# Mutating a minibinder against RuvC

The target is the bacterial crossover junction endodeoxyribonuclease RuvC.

Target sequence: MLRARNDNNGKFIMAIILGIDPGSCITGYGVIQSTESKLTYLDSGCIKLGNNPFSERLKKIFDGLQIILNEYKPTDVAIEQVFFHINPNAALKLGQARGAAIVAAAVSELSVSEYSARQVKQSVVGYGAANKQQVQHMVRLLLNLSDSPQADAADALAIAVCHAQSKPLQTALAQEMGLQKRFRRGRLR

Starting binder: MEEKKKVIKFYLQLIDDAEKGYEDRIEKLLKDEEDKKAAKIKAKLYSKIHKGNIKTLEDAIKELQ

Modelled complex:
Amino acid sequence: MLRARNDNNGKFIMAIILGIDPGSCITGYGVIQSTESKLTYLDSGCIKLGNNPFSERLKKIFDGLQIILNEYKPTDVAIEQVFFHINPNAALKLGQARGAAIVAAAVSELSVSEYSARQVKQSVVGYGAANKQQVQHMVRLLLNLSDSPQADAADALAIAVCHAQSKPLQTALAQEMGLQKRFRRGRLR
Amino acid sequence: MEEKKKVIKFYLQLIDDAEKGYEDRIEKLLKDEEDKKAAKIKAKLYSKIHKGNIKTLEDAIKELQ
Repeated sequence: MLRARNDNNGKFIMAIILGIDPGSCITGYGVIQSTESKLTYLDSGCIKLGNNPFSERLKKIFDGLQIILNEYKPTDVAIEQVFFHINPNAALKLGQARGAAIVAAAVSELSVSEYSARQVKQSVVGYGAANKQQVQHMVRLLLNLSDSPQADAADALAIAVCHAQSKPLQTALAQEMGLQKRFRRGRLR
Repeated sequence: MEEKKKVIKFYLQLIDDAEKGYEDRIEKLLKDEEDKKAAKIKAKLYSKIHKGNIKTLEDAIKELQ
């Protein structure tokens, strides 16, 4: 039987969050640790896929993320939603790259949370139309990094930060919806 | 010295943008969210995130001065 994670011993629940910015040429990843009041950088980088045949690119995404999942044992996985405003072939390849990342998480029995680019920017920078430079700077400041991470890694870290900031909301809303349902019906069960 | 001034100006602009973004987010929340209790929970979280982002930028400016 699992005990409550905040059991009055002064321990707050920690989450280790893997953020993934899928791409068919470069896939970014970022790993952070989240407590109630603090975000801590653990790792980030890029899986470079190059000019390899597409099946080999998908394997590289899967294998690379499996290494990261095994090393950090994240509790949460977050990925950016795909926005299709490019040609259909590029959209299909991006979807396949995204699929490889999702399967890697599924093999580790982790569900995947999805966020739009606008959600990520709004959470990390404070407005949804932020540019890449603004995102990079805020990621560096929020995670207390001495230098800006590589652009794709910064995007993945931003996704992870957005998830950390959104998770308390999801918990609070779920609890409130349960209480409202019971109250509205006039009974407790 | 002059690079510090450029960075401080950049962070001050980010603060201005974040303030406007927060105001827009709250305005949209009040307009769109039908559930009063859900709106309260969301507003509280958005305020906490906003305050944290502003403090982060303000601390960064202070360290450059």

All structures here are predicted, and every change in binding is computed from them rather than measured.

## The helices facing target Q122 to L142

Step 1 makes L14V+T56N in the starting binder, the first baseline, and gives a predicted loss. On binder helix 1, V14 still packs against target Q134. On helix 2, N56 only grazes target L141 and L142, where threonine rested, and binder N53 loses its hydrogen bond to the target S123 backbone. A polar amide may suit those leucines poorly, but neither mutation is tested alone.

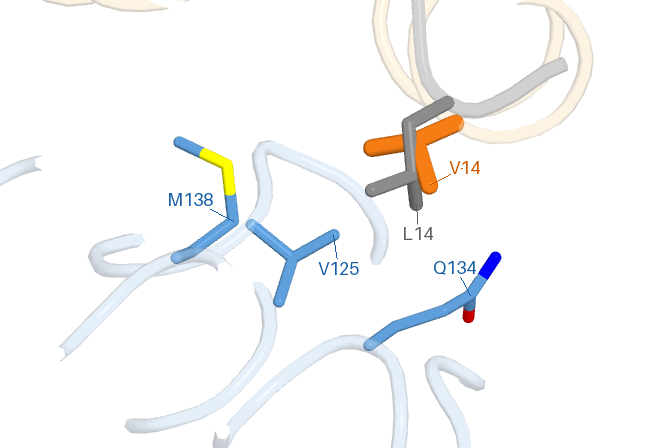
L14V beside target V125, Q134 and M138, with the old side chain gray, the new one orange and target residues blue. Here and below, any dashes link polar atoms that lie close in one sampled model; only those that persist from model to model count as bonds in the text.

In step 2, L14M+R25T+D35A+L45N comes out far behind in the prediction. M14 reaches target M138, T25 hydrogen-bonds to target Q122, and N45 stays against target L169. In the binder's loop, A35 gives up faint contact with target M177 and Q180, and binder N53 again loses its backbone bond. New contacts evidently do not guarantee a better design.

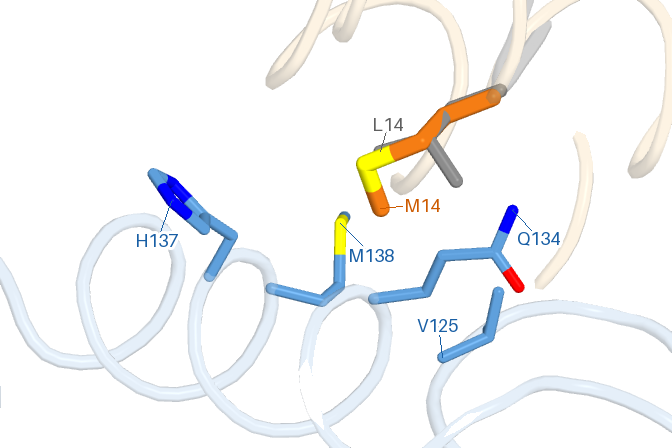
L14M with target V125, Q134, H137 and M138.

Step 3, K48R+I49M on helix 2, is a predicted loss. Position 48 has no lasting target contact as either lysine or arginine, while methionine shifts the packing at 49 from target Q165 to S123. The flexible chain may fit less snugly than branched isoleucine, though the mutations cannot be separated.

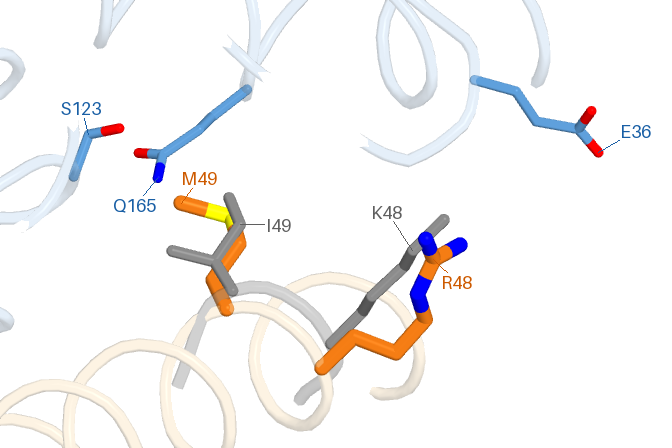
K48R+I49M with target E36, S123 and Q165.

Step 4 combines A18S+R25S+L45M+I49S for a large predicted loss. Each serine finds a hydrogen bond: S18 to the target V125 backbone, S25 to target Q122 and S49 to the target S123 backbone. M45 remains on target L169. However, packing disappears at binder positions 25 and 49, binder Y11 slips off target H137, and binder N53 loses its bond. Small polar groups may not repay the lost packing.

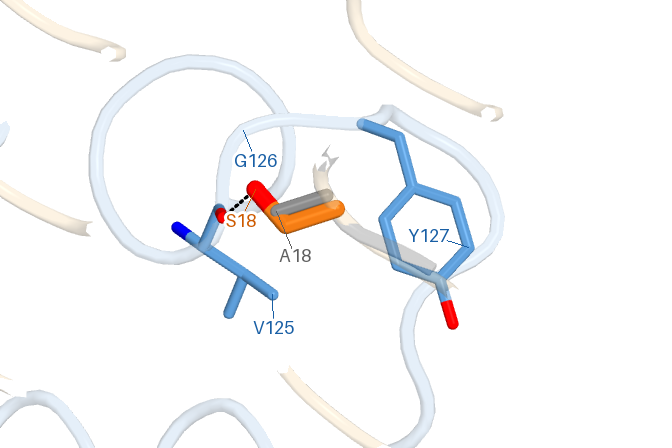
A18S beside target V125, G126 and Y127.

## Around the target's G126 loop and L173 helix

With G21A+I41K+S47V+T56I, step 5 falls far behind in the prediction, and the binder cannot be placed reliably. In the baseline, I41 lies against target A172, L173 and E176, and G21 sits close to the target's G126 loop. A charge on that partly nonpolar patch or a methyl group near the loop could be responsible, but there are no dependable new contacts to check.

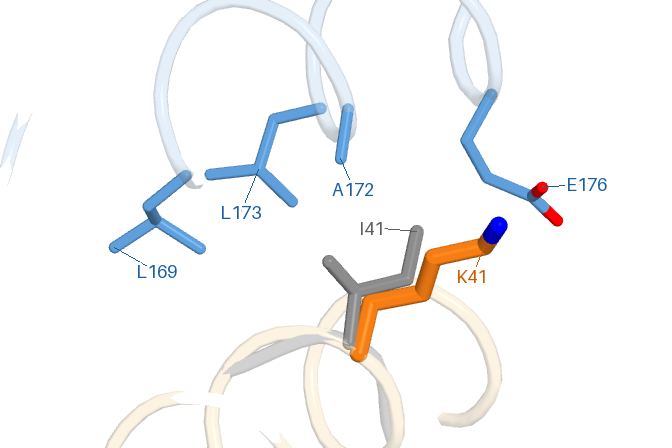
I41K with target L169, A172, L173 and E176.

Step 6, A18T+I49S, comes out level in the prediction and is not kept. T18 hydrogen-bonds to the target V125 backbone and binder D17 to target Q134, while S49 largely lets go of target Q165. These changes may cancel. Binder N53 loses its bond here too, so that loss alone is unlikely to explain the earlier setbacks.

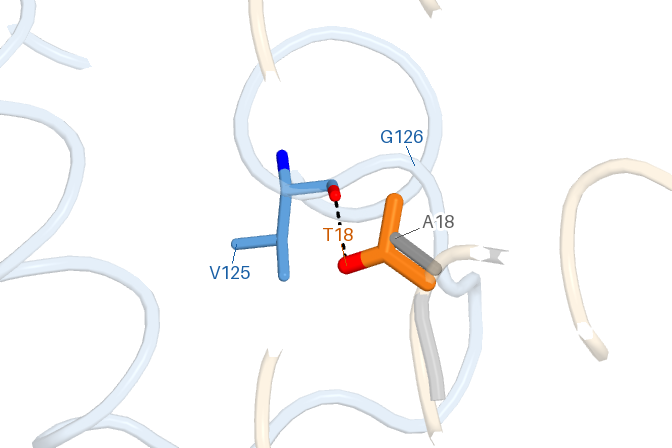
A18T beside target V125 and G126.

D35F alone, in step 7, brings a large predicted loss and leaves no trustworthy binding pose. The original aspartate only brushes target M177 and Q180, so its contacts do not explain the size of the effect. Perhaps the binder's loop needs a small polar residue to hold its shape.

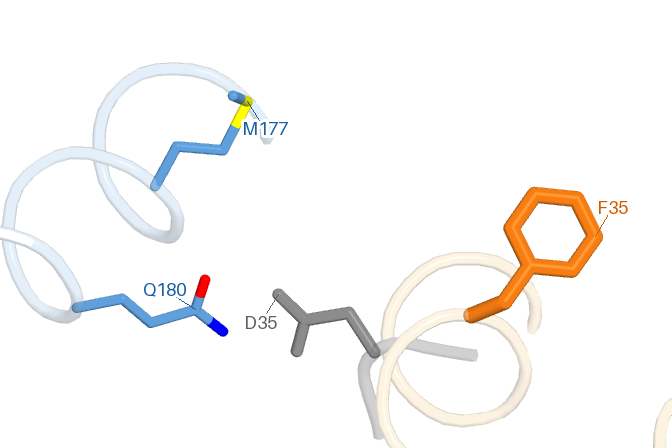
D35F near target M177 and Q180.

Step 8 tries F10S+N53Y, which lands far behind in the prediction with its placement uncertain. Serine removes the ring that lay on target Q133, Q134 and H137. Tyrosine adds a ring where a compact amide bonded to the target S123 backbone and packed against target M138. Either a gap at the first site or crowding at the second could disrupt the fit.

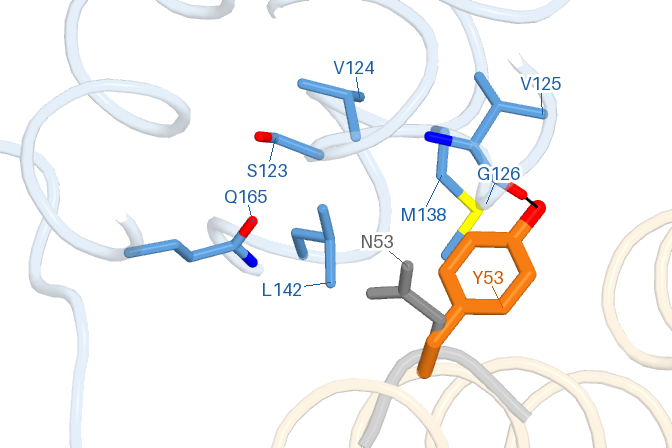
N53Y among target S123, V124, M138, L142 and Q165.

Step 9, A18Q+G21A+R25Y+I41E, is another large predicted loss without a reliable pose. It enlarges two binder residues facing the target's G126 loop, replaces the arginine on target Q122, and puts an acid near target L173 and the acidic E176. As in step 5, G21A accompanies a charge at 41, so neither can be singled out.

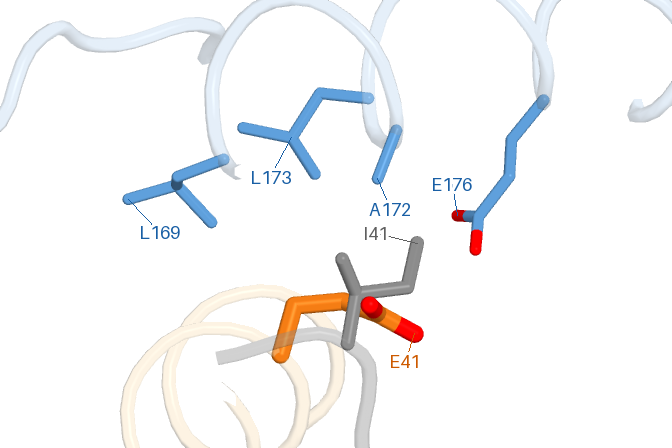
I41E with target L169, A172, L173 and E176.

## The patches at target Q165 and H137

Step 10 makes L45N alone and comes out ahead in the prediction, becoming the baseline. Asparagine keeps leucine's packing against target L169 and adds a hydrogen bond to the target Q165 backbone. The likely benefit is an amide of similar size that can pair with a backbone group. The same mutation was present in step 2, where it made no such bond and its companions apparently masked its value.

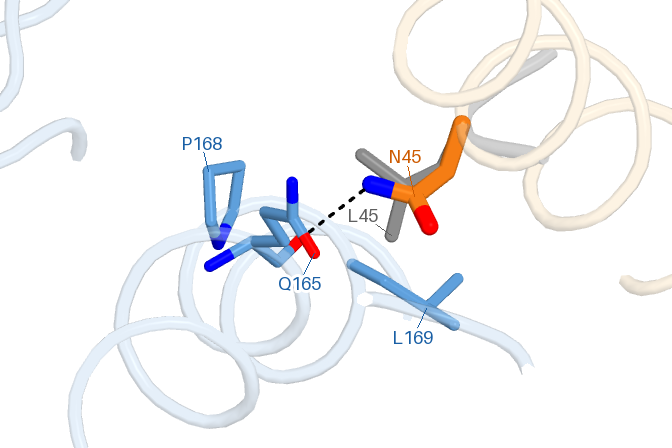
L45N beside target Q165, P168 and L169.

In step 11, Y11E produces a large predicted loss. The baseline tyrosine hydrogen-bonds to target H137 and R140 and packs against target H137 and L141. With glutamate, the model finds no dependable arrangement. With these neighbours, the ring's mix of nonpolar surface and a polar tip seems hard to replace.

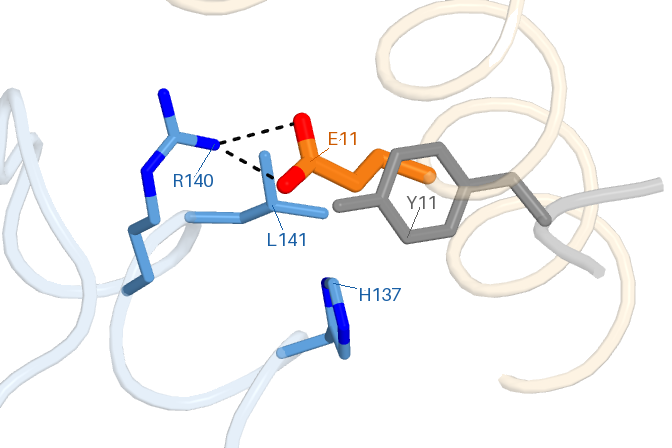
Y11E with target H137, R140 and L141.

Step 12, F10Y+A38I, yields a predicted gain, and both mutations join N45 in the baseline. On helix 2, alanine scarcely reached target L173, whereas I38 packs against both L173 and E176 of the target. On helix 1, Y10 retains target H137 but no longer lies on Q133 or Q134. Fuller nonpolar coverage by I38 is a plausible cause, although the gain belongs to the pair.

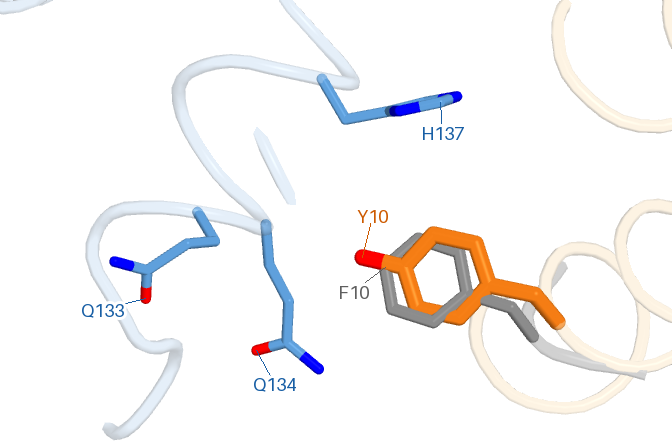
F10Y beside target Q133, Q134 and H137.

Step 13 repeats Y11E on this new baseline and finishes far behind in the prediction. This time E11 keeps tyrosine's contacts with target H137 and L141 and even adds a salt bridge to target R140. Elsewhere, binder N45 loses its bond to the target Q165 backbone. The local contacts do not account for the result, and a salt bridge is no assurance of stronger predicted binding.

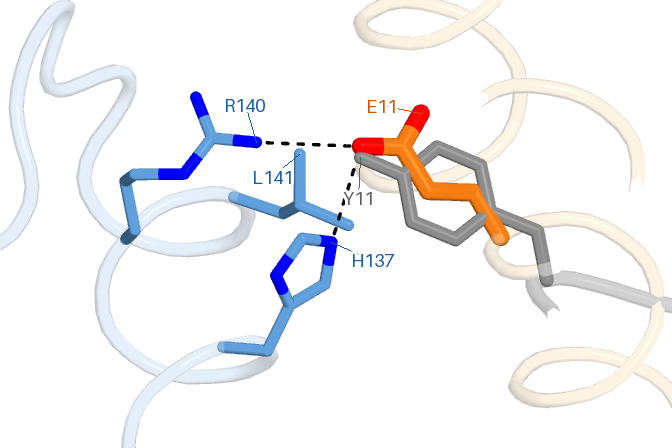
Y11E near target H137, R140 and L141.

## Target Y127 and the surrounding interface

D17V, in step 14, leaves the prediction essentially unchanged, and the baseline keeps aspartate. Both side chains rest against target Y127, which suggests that this contact does not require a negative charge.

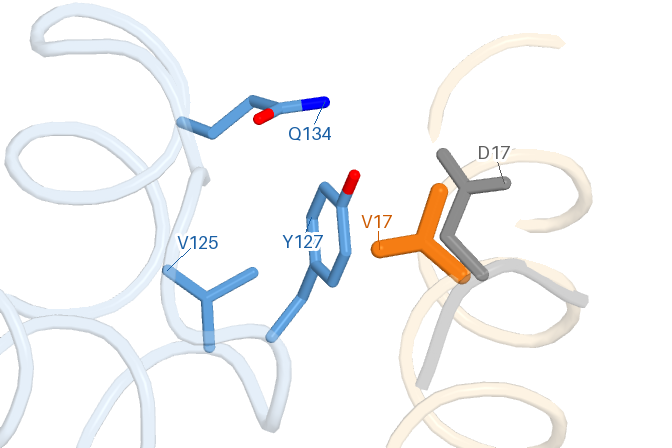
D17V with target V125, Y127 and Q134.

Step 15 applies Y10F+D17R+R25Y+I41K and takes a large predicted loss, with no credible pose. The mutations alter the binder's contacts with target H137, Y127, Q122 and the L173 patch all at once. Every variant with a charge at binder position 41 has now fared badly, consistent with a need for nonpolar packing there, though always alongside other mutations.

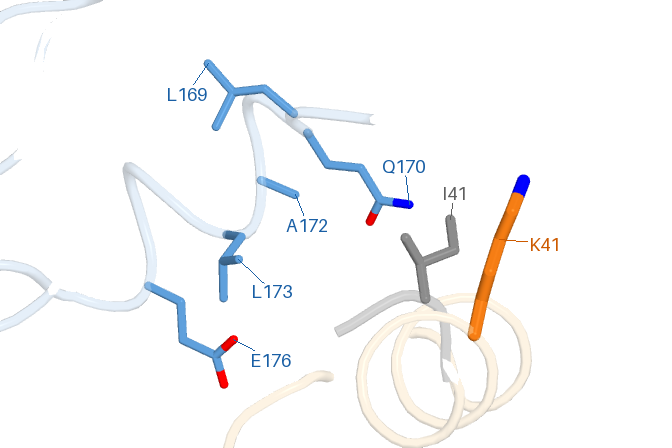
I41K among target L169, Q170, A172, L173 and E176.

In step 16, D17E+N45D comes out behind in the prediction. The longer E17 gains hydrogen bonds to target Y127 and Q134. D45 stays on target L169 but loses the Q165 backbone bond, while binder K42 leaves target L169 and binder N53 loses a bond to the target V124 backbone. Aspartate, like leucine, lacks asparagine's side-chain donor for a backbone carbonyl, which may explain the preference at 45.

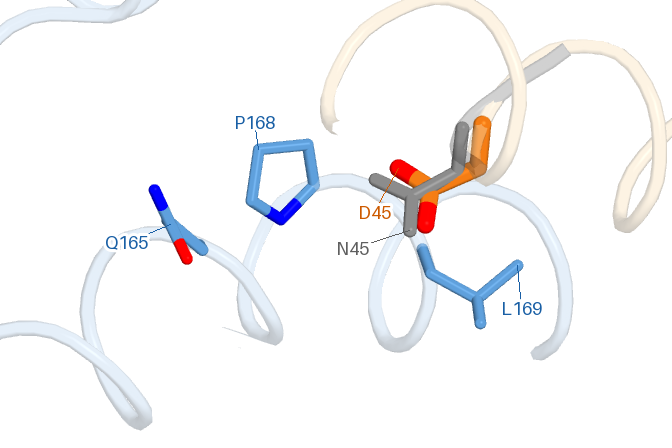
N45D beside target Q165, P168 and L169.

Step 17 introduces V7L+Y11E+D17L+R25Q for a predicted gain, and all four enter the baseline. L17 packs against target Y127, a reasonable pairing of leucine with an aromatic ring, and Q25 maintains contact with target Q122. E11 keeps its hydrogen bond and packing with target H137 but gives up L141. Target H137 also picks up packing from binder L14 and a glancing touch from L7. Since Y11E alone twice gave large predicted losses, its companions apparently offset its cost or change how it fits. The contacts do not reveal which matters most.

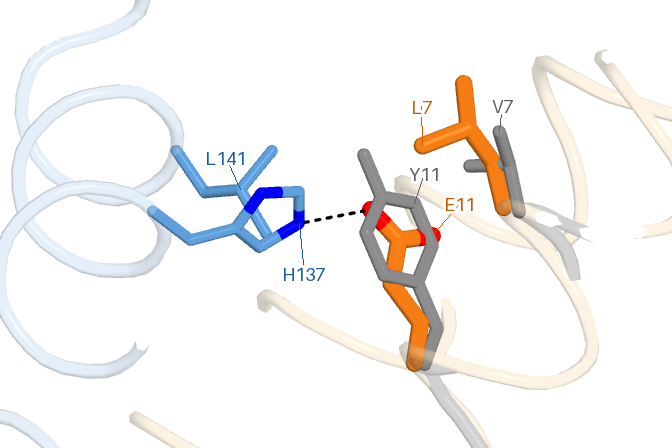
V7L+Y11E with target H137 and L141.

Step 18, Y10F+E11K+L14D+I49R, ends far behind in the prediction and cannot be positioned with confidence. Aspartate replaces the leucine lying on target Q134 and H137, lysine reverses the charge beside target H137, and arginine replaces the isoleucine against target S123 and Q165. Burying new charges at packed sites is a likely cost.

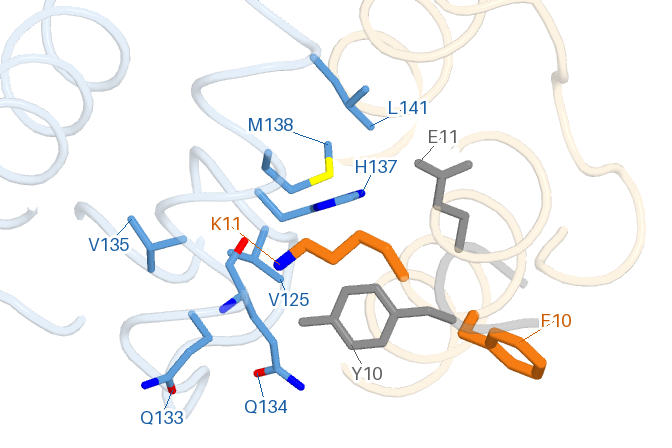
Y10F+E11K, with the variant laid onto the baseline's pose, near target Q133, Q134, H137, M138 and L141.

## The whole interface

The best design is the baseline from step 17, carrying V7L+F10Y+Y11E+D17L+R25Q+A38I+L45N. It comes out far ahead of the start in the prediction, with a confidently modelled interface.

Final binder: MEEKKKLIKYELQLIDLAEKGYEDQIEKLLKDEEDKKIAKIKAKNYSKIHKGNIKTLEDAIKELQ

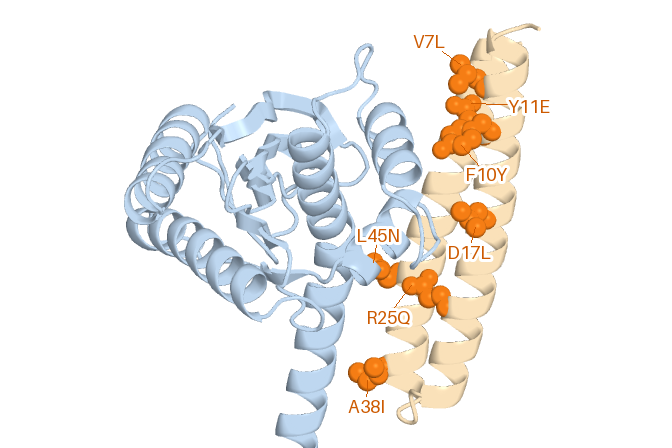
The final complex, with the target pale blue, the binder pale orange and side chains that differ from the start shown as orange spheres.

Along binder helix 2, the predictions favor nonpolar packing interspersed with compact amides. I38 and I41 cover the patch around target L173 and E176, I49 meets target S123 and Q165, and T56, L57 and A60 lie over the surface formed by target M138, L141 and L142. Between these, N45 and N53 hydrogen-bond to the target backbone at Q165 and S123, respectively. Only N45 has its predicted benefit established by a single mutation.

On helix 1, the favored arrangement surrounds target H137 with an aromatic ring at 10, a hydrogen-bonding residue at 11 and leucine at 14, while L17 meets target Y127 and Q25 meets target Q122. Glutamate at 11 is favored only in company with L7, L17 and Q25.

The predictions argue against Y11E on its own and against phenylalanine at binder loop position 35, where the final aspartate hydrogen-bonds to target Q180. With less certainty, because the mutations came in groups, they also discourage charges at binder positions 14, 41, 45 and 49, a bulky ring at 53, and trading several packed side chains for serines.